The target is gamma-glutamylcyclotransferase from Aliidongia.

Target sequence: MTTPRRYFAYGSNIVARQMTHRCPAARAVGHARLDGWRFRIMTRGFATIVPDPAAHVLGVVWALTPDCETALDRYEGVARSLYLKHEIPVEGFDTLVYVASDEAPGAPKPGYLEAIIAAAVERAFAPDYVAAELLPWLAR

Starting minibinder sequence: MLESIIKVLEALEKFIGSDPEFKAILKPFIQKLRKGDFDDEEDAIEILEKVLRALRRAKRGDDDDDDDDDWPN

Predicted starting complex, target first:
Amino acid sequence: MTTPRRYFAYGSNIVARQMTHRCPAARAVGHARLDGWRFRIMTRGFATIVPDPAAHVLGVVWALTPDCETALDRYEGVARSLYLKHEIPVEGFDTLVYVASDEAPGAPKPGYLEAIIAAAVERAFAPDYVAAELLPWLAR
Amino acid sequence: MLESIIKVLEALEKFIGSDPEFKAILKPFIQKLRKGDFDDEEDAIEILEKVLRALRRAKRGDDDDDDDDDWPN
């Protein structure tokens, strides 16, 4: 009997409607904080995180079935190394995190970051996090 | 939820500074939210997203919409 796979989403997969569409069997476990990483929009216009000991990332932990993980790997372009799979402790548990292979900063795709910000507010992420870590990327 | 939306919009207004186009978009929405002039918290989130999109379009003039079904991460 295997434990469900924990997955930490910090980008558009925090949007519940999107995640339900992509992975109907996934279940939101709760919200979490990943210390030592910082949110970034990378050159293709999508979210990533980069190491930063002074920062943290807020996100949603999902419990995934194996079929969910397979579907997410397709959306994340894992076969093309668009995003790479990491195992990172999140609040004490080994957790799947997708990290972009490209770390260089860029401008968000139209509508993308707006959806993330709205979802973060709806989920009651700390407003100081949204203001300090997400809003500045709208200016790019 | 309402207090968080207002806090985020006020942070955005402060971040934008004195740009009159952005203030003209933001101030009416902030005042409407403070008065409680809405029926539903879900509507307030939709307004937030629409305001953010309008501000981004005003700054960048994007002419393409992406399909959110294809967004990685």

All structures and outcomes described here are computational predictions of the binding interface, not measurements.

The first candidate edits the binder at R60→Y/D68→S/P72→I/N73→G. R60, in helix 3, hydrogen-bonds to the backbone of target R140. In the binder's tail, D68 grazes target Q18 and R22, P72 rests on target F46, L82 and Y83, and N73 hydrogen-bonds to target Y10, S12, A47, E76 and Y112. The combination is computed to be favorable and becomes the current lead. Y60 lies against target A139 and R140 and bonds to the A139 backbone, while S68 remains peripheral. I72 contacts target F46, E76 and Y83 and takes over the bond to Y112, and G73 holds target S12 and E76 through its backbone. The tail may fit this aromatic site better, although no single edit can be credited.

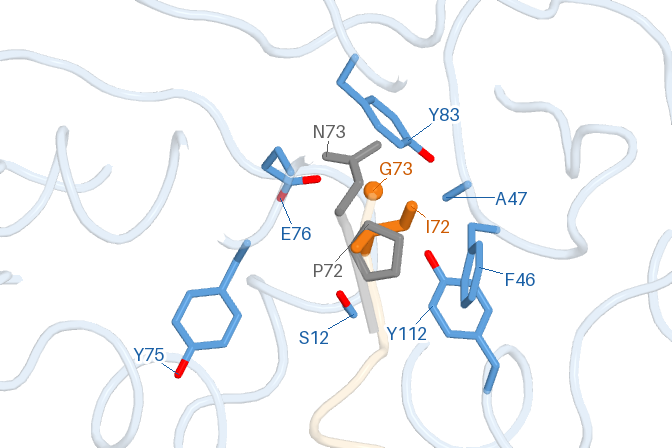
Binder edits P72→I/N73→G near target S12, F46, E76, Y83 and Y112, with old side chains gray, new ones orange and target residues blue. Dashes in these pictures mark polar contacts in a single prediction; the discussion ignores those that don't recur across predictions.

The next candidate is L48→F/R56→Y/D63→L. In binder helix 3, L48 touches target V121, and R56 hydrogen-bonds to the backbones of target P108 and L138 while forming a salt bridge with E114. Binder D63 only brushes target P110. These edits are computed to be unfavorable. F48 adds contact with target I117 and L63 makes no lasting contact, while Y56 lies on target P110 and G111 without arginine's polar links. Their loss is a plausible cause.

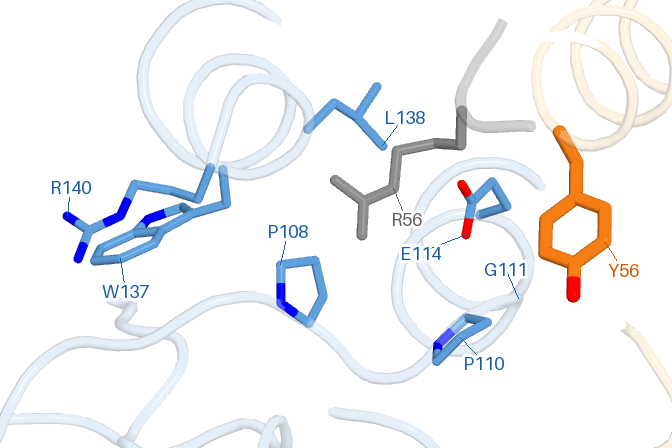
Binder edit R56→Y near target P108, P110, G111, E114 and L138.

I16→T/L48→A/E49→D/R53→M follows. Binder I16 has no persistent partner, L48 meets target V121, E49 lies along target E114, A115 and A118, and R53 contacts target E114 and bonds to the G111 backbone. The computed effect is strongly unfavorable, and the binder can no longer be placed reliably. Shortening two side chains and removing a hydrogen-bond donor on one face of helix 3 may leave too little to seat it.

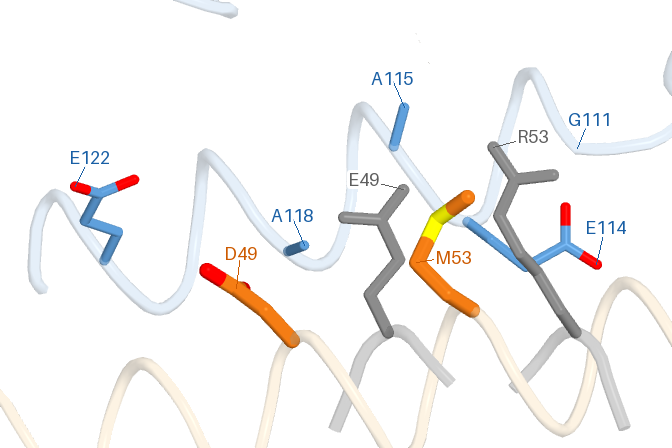
Binder edits E49→D/R53→M near target G111, E114, A115 and A118.

R56→Y is then tested alone, replacing the arginine that links target P108, E114 and L138. It is computed to be strongly unfavorable. No dependable model of the complex emerges, which suggests that the arginine anchors helix 3. Its long, positively charged side chain can donate hydrogen bonds to several backbone carbonyls at once, as tyrosine cannot.

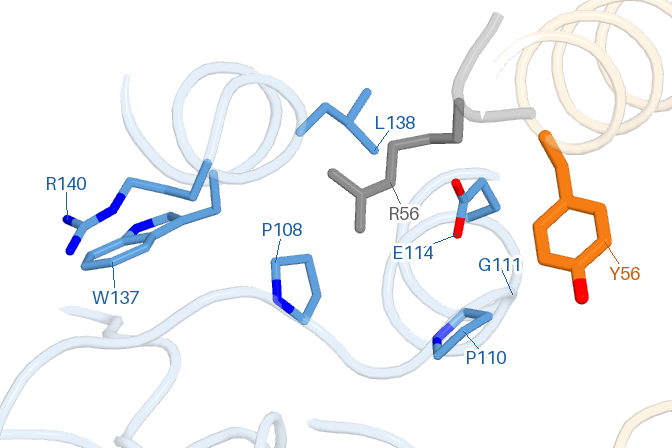
Binder edit R56→Y near target P108, E114, L138 and R140.

G73→V changes the binder's C-terminal residue, whose backbone bonds to target S12 and E76. This edit is computed to be about neutral, and the current lead stays. V73 keeps those backbone partners, adds target N13 and touches target Y10 and Y83. The site apparently has room for a small branched side chain but gains little from it.

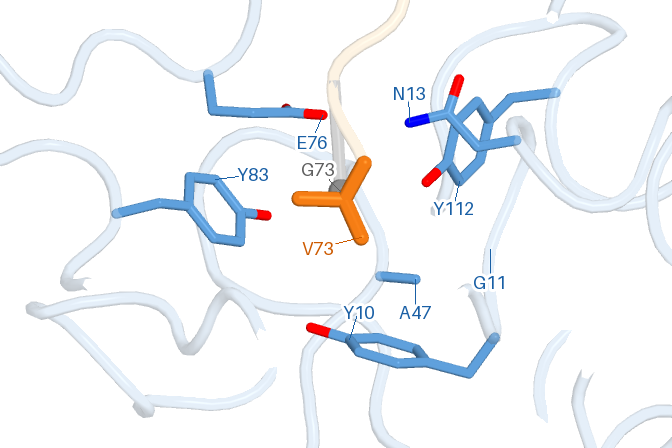
Binder edit G73→V near target Y10, N13, E76 and Y83.

In binder helix 1, F15→Y adds a hydroxyl to a ring that rests against target P136. The edit is computed to be favorable and is carried forward. Y15 makes only glancing contact with target A139, so the contacts do not explain the gain.

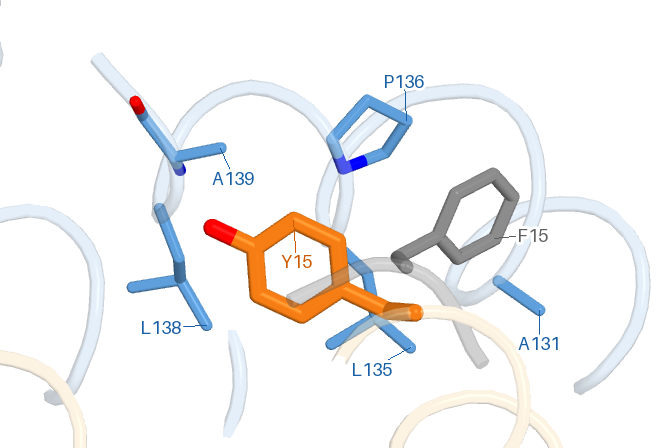
Binder edit F15→Y near target L135, P136 and A139.

R56→Y is applied to this new lead, in which the arginine bonds to the backbones of target P108 and L138 but has no salt bridge. The result is computed to be highly unfavorable. Y56 touches target P110 and E114 without either bond, and binder I45, E49 and R53 lose contacts with target A118 or E114. Binder K59 picks up the bond to target L138, but helix 3 still seems less well seated.

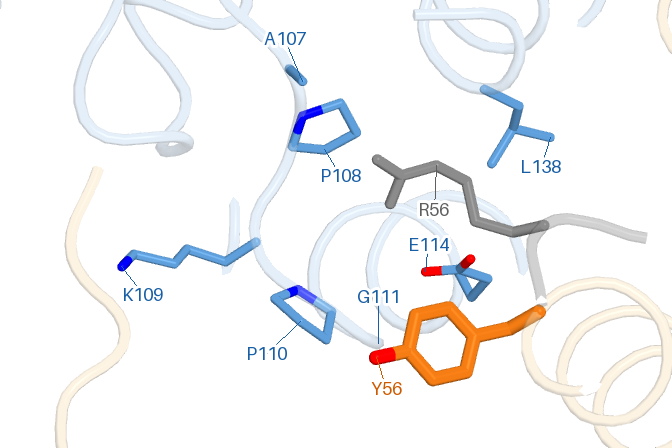
Binder edit R56→Y beside target P108, P110, E114 and L138.

Another candidate, I6→V/R56→Y/D70→N, alters the same arginine bonded to target P108 and L138, along with I6, which lacks a regular partner, and D70, which skims target R22 and F46. Together they are computed to be very unfavorable. V6 and N70 behave like the residues they replace. Y56 rests on target P110, G111 and E114, and binder I45 loses target A118 and V121. The arginine's removal is probably enough to account for the outcome.

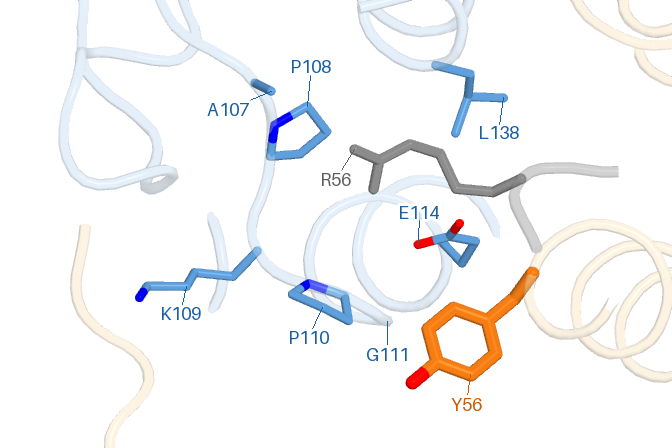
Binder edit R56→Y near target P108, P110, G111 and E114.

In S4→R/R56→Y/S68→E, the arginine's bonds to target P108 and L138 are again involved, while S4 lightly touches target V121 and P127 and the S68 backbone bonds to target R22. This set is computed to be unfavorable by a wide margin. R4 reaches target A124 and P127, and E68 forms a salt bridge with target R17, but Y56 contacts only target P110. The new contacts apparently cannot make up for a loosened helix 3.

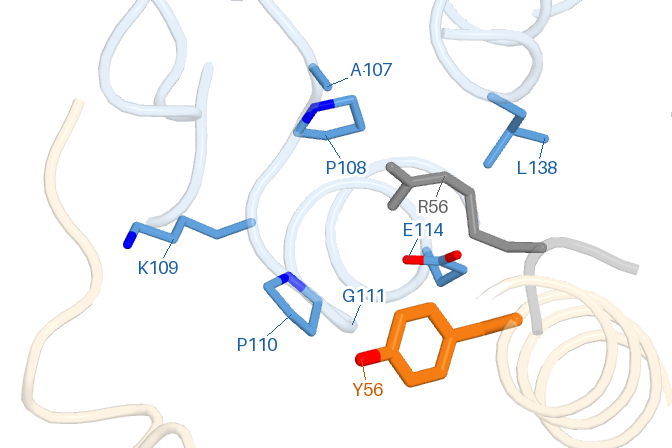
Binder edit R56→Y with target P108, K109, P110 and L138.

The next edits are L12→A/I47→L/D70→N. Binder L12 contacts target L135, I47 has no consistent contact, and D70 sits at the fringe of target R22 and F46. Computed to be favorable, this candidate becomes the current lead. A12 still touches target L135, and L47 and N70 gain no partners. Binder R56, however, regains its salt bridge with target E114 and adds a bond to the backbone of target R140. The edits may act indirectly by letting the helices settle, though their shares cannot be separated.

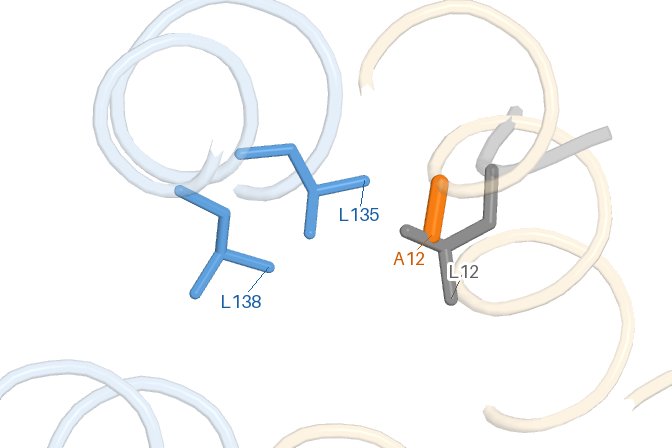
Binder edit L12→A near target L135 and L138.

K59→A shortens a helix 3 lysine that has no sustained contact with the target. The edit is computed to be unfavorable. A59 makes no contact either, but the salt bridge between binder R56 and target E114 disappears. The effect is presumably indirect, perhaps through the loss of positive charge from a very acidic binder.

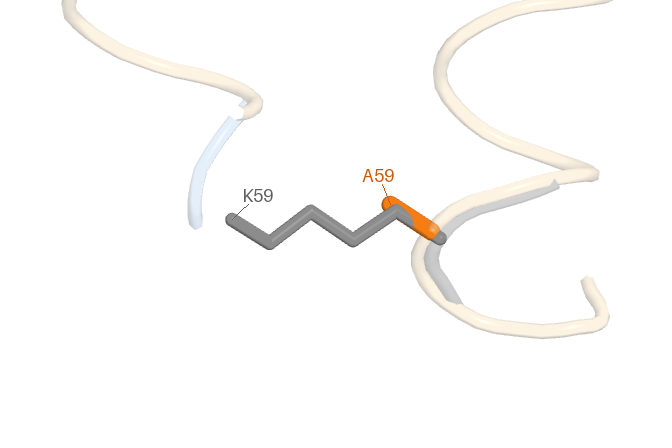
Binder edit K59→A, with no target residue close enough to be drawn.

S4→Y/L52→G/D66→N/I72→K spans the binder. S4 touches target P127, L52 lies against target E114 and I117, D66 grazes target P110 and G111, and I72 sits against target F46 and Y83. The outcome is computed to be severely unfavorable, with no trustworthy binding arrangement. Glycine removes a nonpolar contact and can weaken a helix, while lysine brings charge to an aromatic site. Either could contribute.

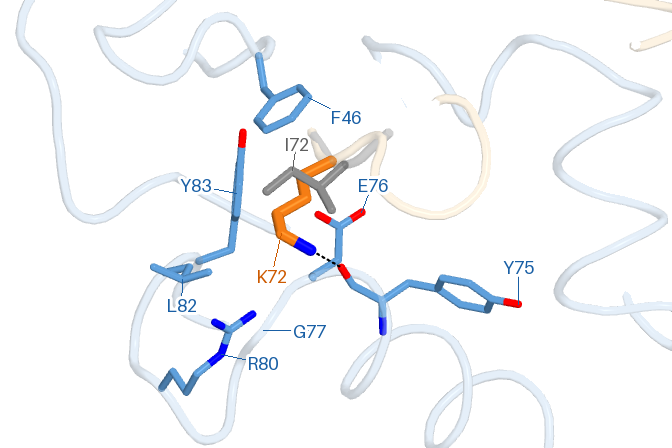
Binder edit I72→K near target F46, E76 and Y83.

With E49→Q/D63→L/D65→Y/G73→L, the edits fall on E49, which runs along target E114, A115 and A118, on two aspartates that skim target P110, and on G73, bonded to target S12 and E76. They are computed to be strongly unfavorable. Q49 keeps the same partners, and L63 and Y65 stay by target P110. L73 adds contacts with target Y10, A47, Y83 and Y98, while binder R56 loses its salt bridge. Leucine might crowd a site that tolerates valine, but the contacts give no clear explanation.

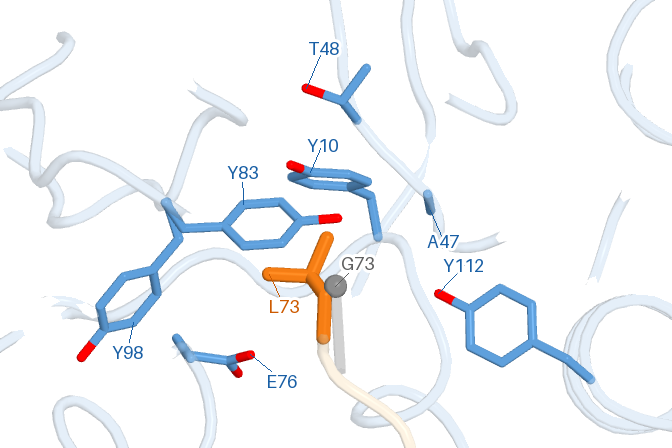
Binder edit G73→L near target Y10, A47, E76, Y83 and Y98.

R56→Y is next made alone in the current lead, where the arginine pairs with target E114 and bonds to the backbones of target L138 and R140. The substitution is computed to be unfavorable. Y56 lies across target P108, K109, P110, E114 and L138 and hydrogen-bonds to the P108 backbone. That bond may soften the loss, but the ring does not reproduce arginine's hold on the target's C-terminal end.

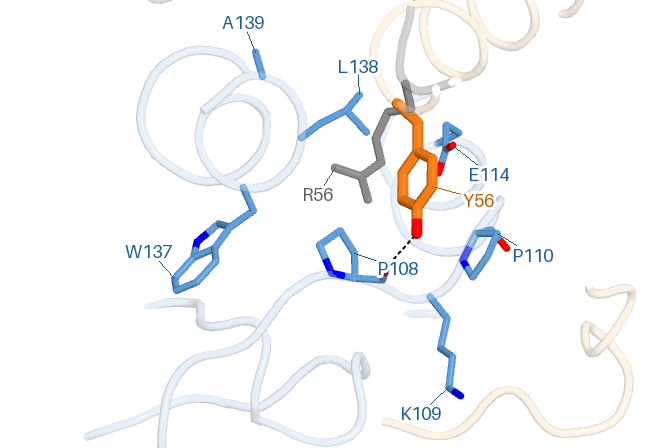
Binder edit R56→Y against target P108, K109, P110, E114 and L138.

The following candidate is K7→M/Y15→V/L48→N/D63→Y. Binder K7 touches target P127, Y15 covers target L135 and P136, L48 meets target V121, and D63 brushes target P110. A large unfavorable change is computed, and the model cannot place the binder with confidence. Removing the ring at position 15 and making position 48 polar plausibly weakens the nonpolar contacts of both helices.

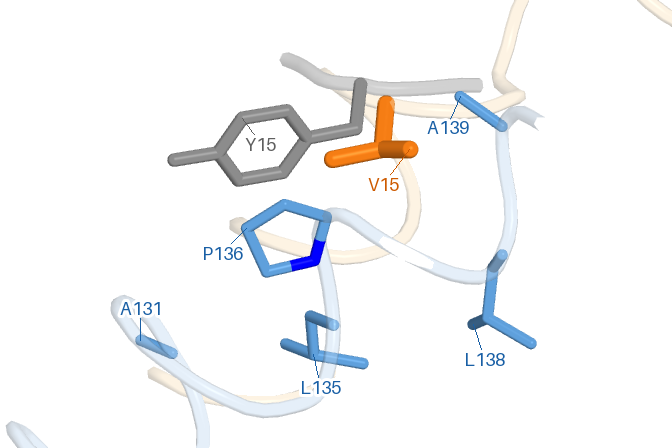
Binder edit Y15→V near target A131, L135 and P136.

R56→Y/S68→E replaces the arginine linked to target E114, L138 and R140 and a serine loosely adjacent to target Q18 and R22. The pair is computed to be unfavorable. E68 forms a salt bridge with target R17, and Y56 again bonds to the backbone of target P108. The outcome resembles that of R56→Y alone in this lead, so the salt bridge does not appear to compensate.

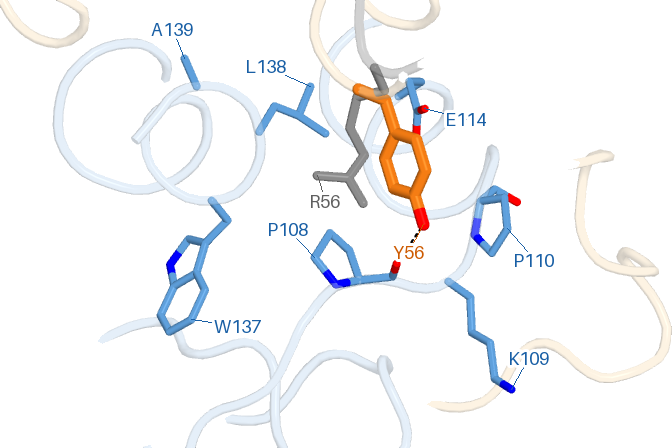
Binder edit R56→Y near target P108, P110, E114 and L138.

V8→M/S68→E combines the same edit beside target Q18 and R22 with one in helix 1, where V8 fits against target V130 and L135. This candidate is computed to be highly unfavorable. E68 pairs with target R17, and M8 extends to target P127 and A131. Meanwhile binder Y15 loses target L135, and binder R56 loses its salt bridge and its bond to target L138. The longer methionine may shift the helices out of position.

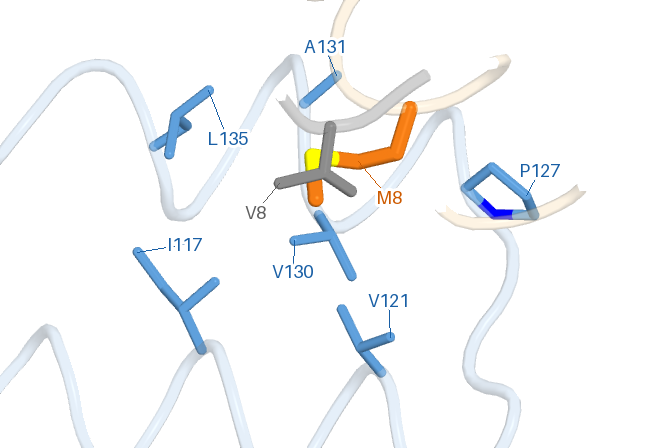
Binder edit V8→M near target P127, V130, A131 and L135.

V51→G/S68→E changes V51, a helix 3 residue with no stable target partner, and the serine at the edge of target Q18 and R22. These edits are computed to be favorable and are kept. G51 makes no contact, while E68 forms the salt bridge with target R17 and bonds through its backbone to target Q18 and R22. Binder D66 now bonds to the backbone of target P110, and binder Y15 to that of target A131. Binder R56 loses its salt bridge, as does D62 its close approach to the like-charged target E114. A better-secured tail may explain the gain, but neither edit is tested alone.

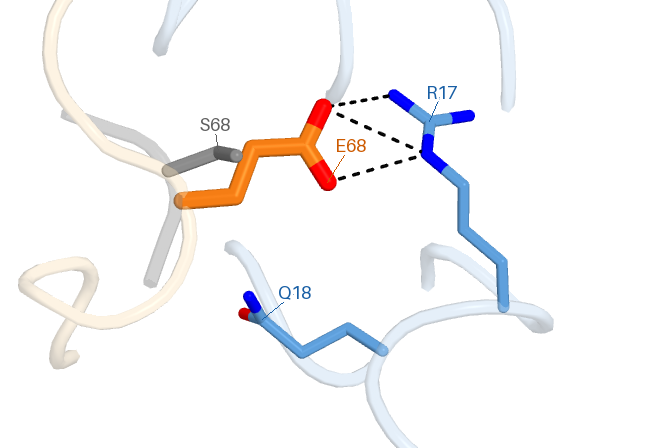
Binder edit S68→E near target R17 and Q18.

This candidate is the best overall and is computed to be far more favorable than the start, with a confidently predicted interface. Its net edits are L12→A/F15→Y/I47→L/V51→G/R60→Y/D68→E/D70→N/P72→I/N73→G.

Final sequence: MLESIIKVLEAAEKYIGSDPEFKAILKPFIQKLRKGDFDDEEDAIELLEKGLRALRRAKYGDDDDDDEDNWIG

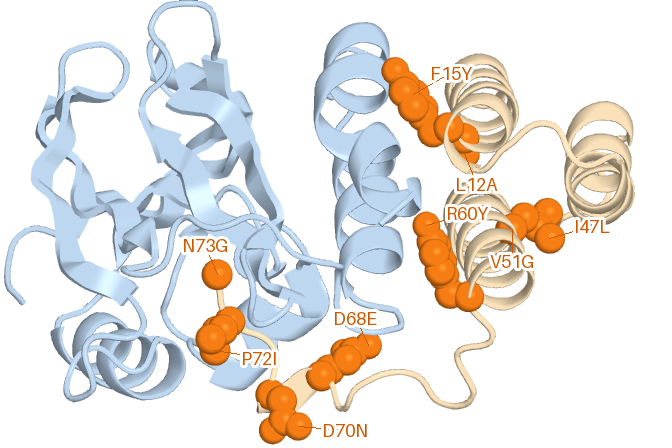
The final complex, with the target pale blue, the binder pale orange and side chains that differ from the start shown as orange spheres.

The predictions favor a binder that combines nonpolar helical contacts with hydrogen bonds to the target's backbone. Arginine at binder position 56, bonding to target P108, L138 and R140, has the clearest support, since tyrosine there is unfavorable in every background tried. Its salt bridge with target E114 appears dispensable. Binder V8, I45, L48 and L52 supply aliphatic contacts to target I117, A118, V121, V130 and L135. Tyrosine is preferred to phenylalanine at binder position 15, beside target L135 and P136, and binder Y60 rests against target A139 and R140.

In the tail, the favored design places binder E68 by target R17, W71 against target Y112 and A115, and I72 against target F46 and Y83. Glycine or valine suits position 73, whose backbone bonds to target S12 and E76. The predictions argue against alanine at binder position 59 and, on evidence from combined edits only, against methionine at 8, small or polar residues at 48 and 52, lysine at 72 and leucine at 73. Added contacts alone are a poor guide, especially when they come at the expense of binder R56 and its backbone bonds.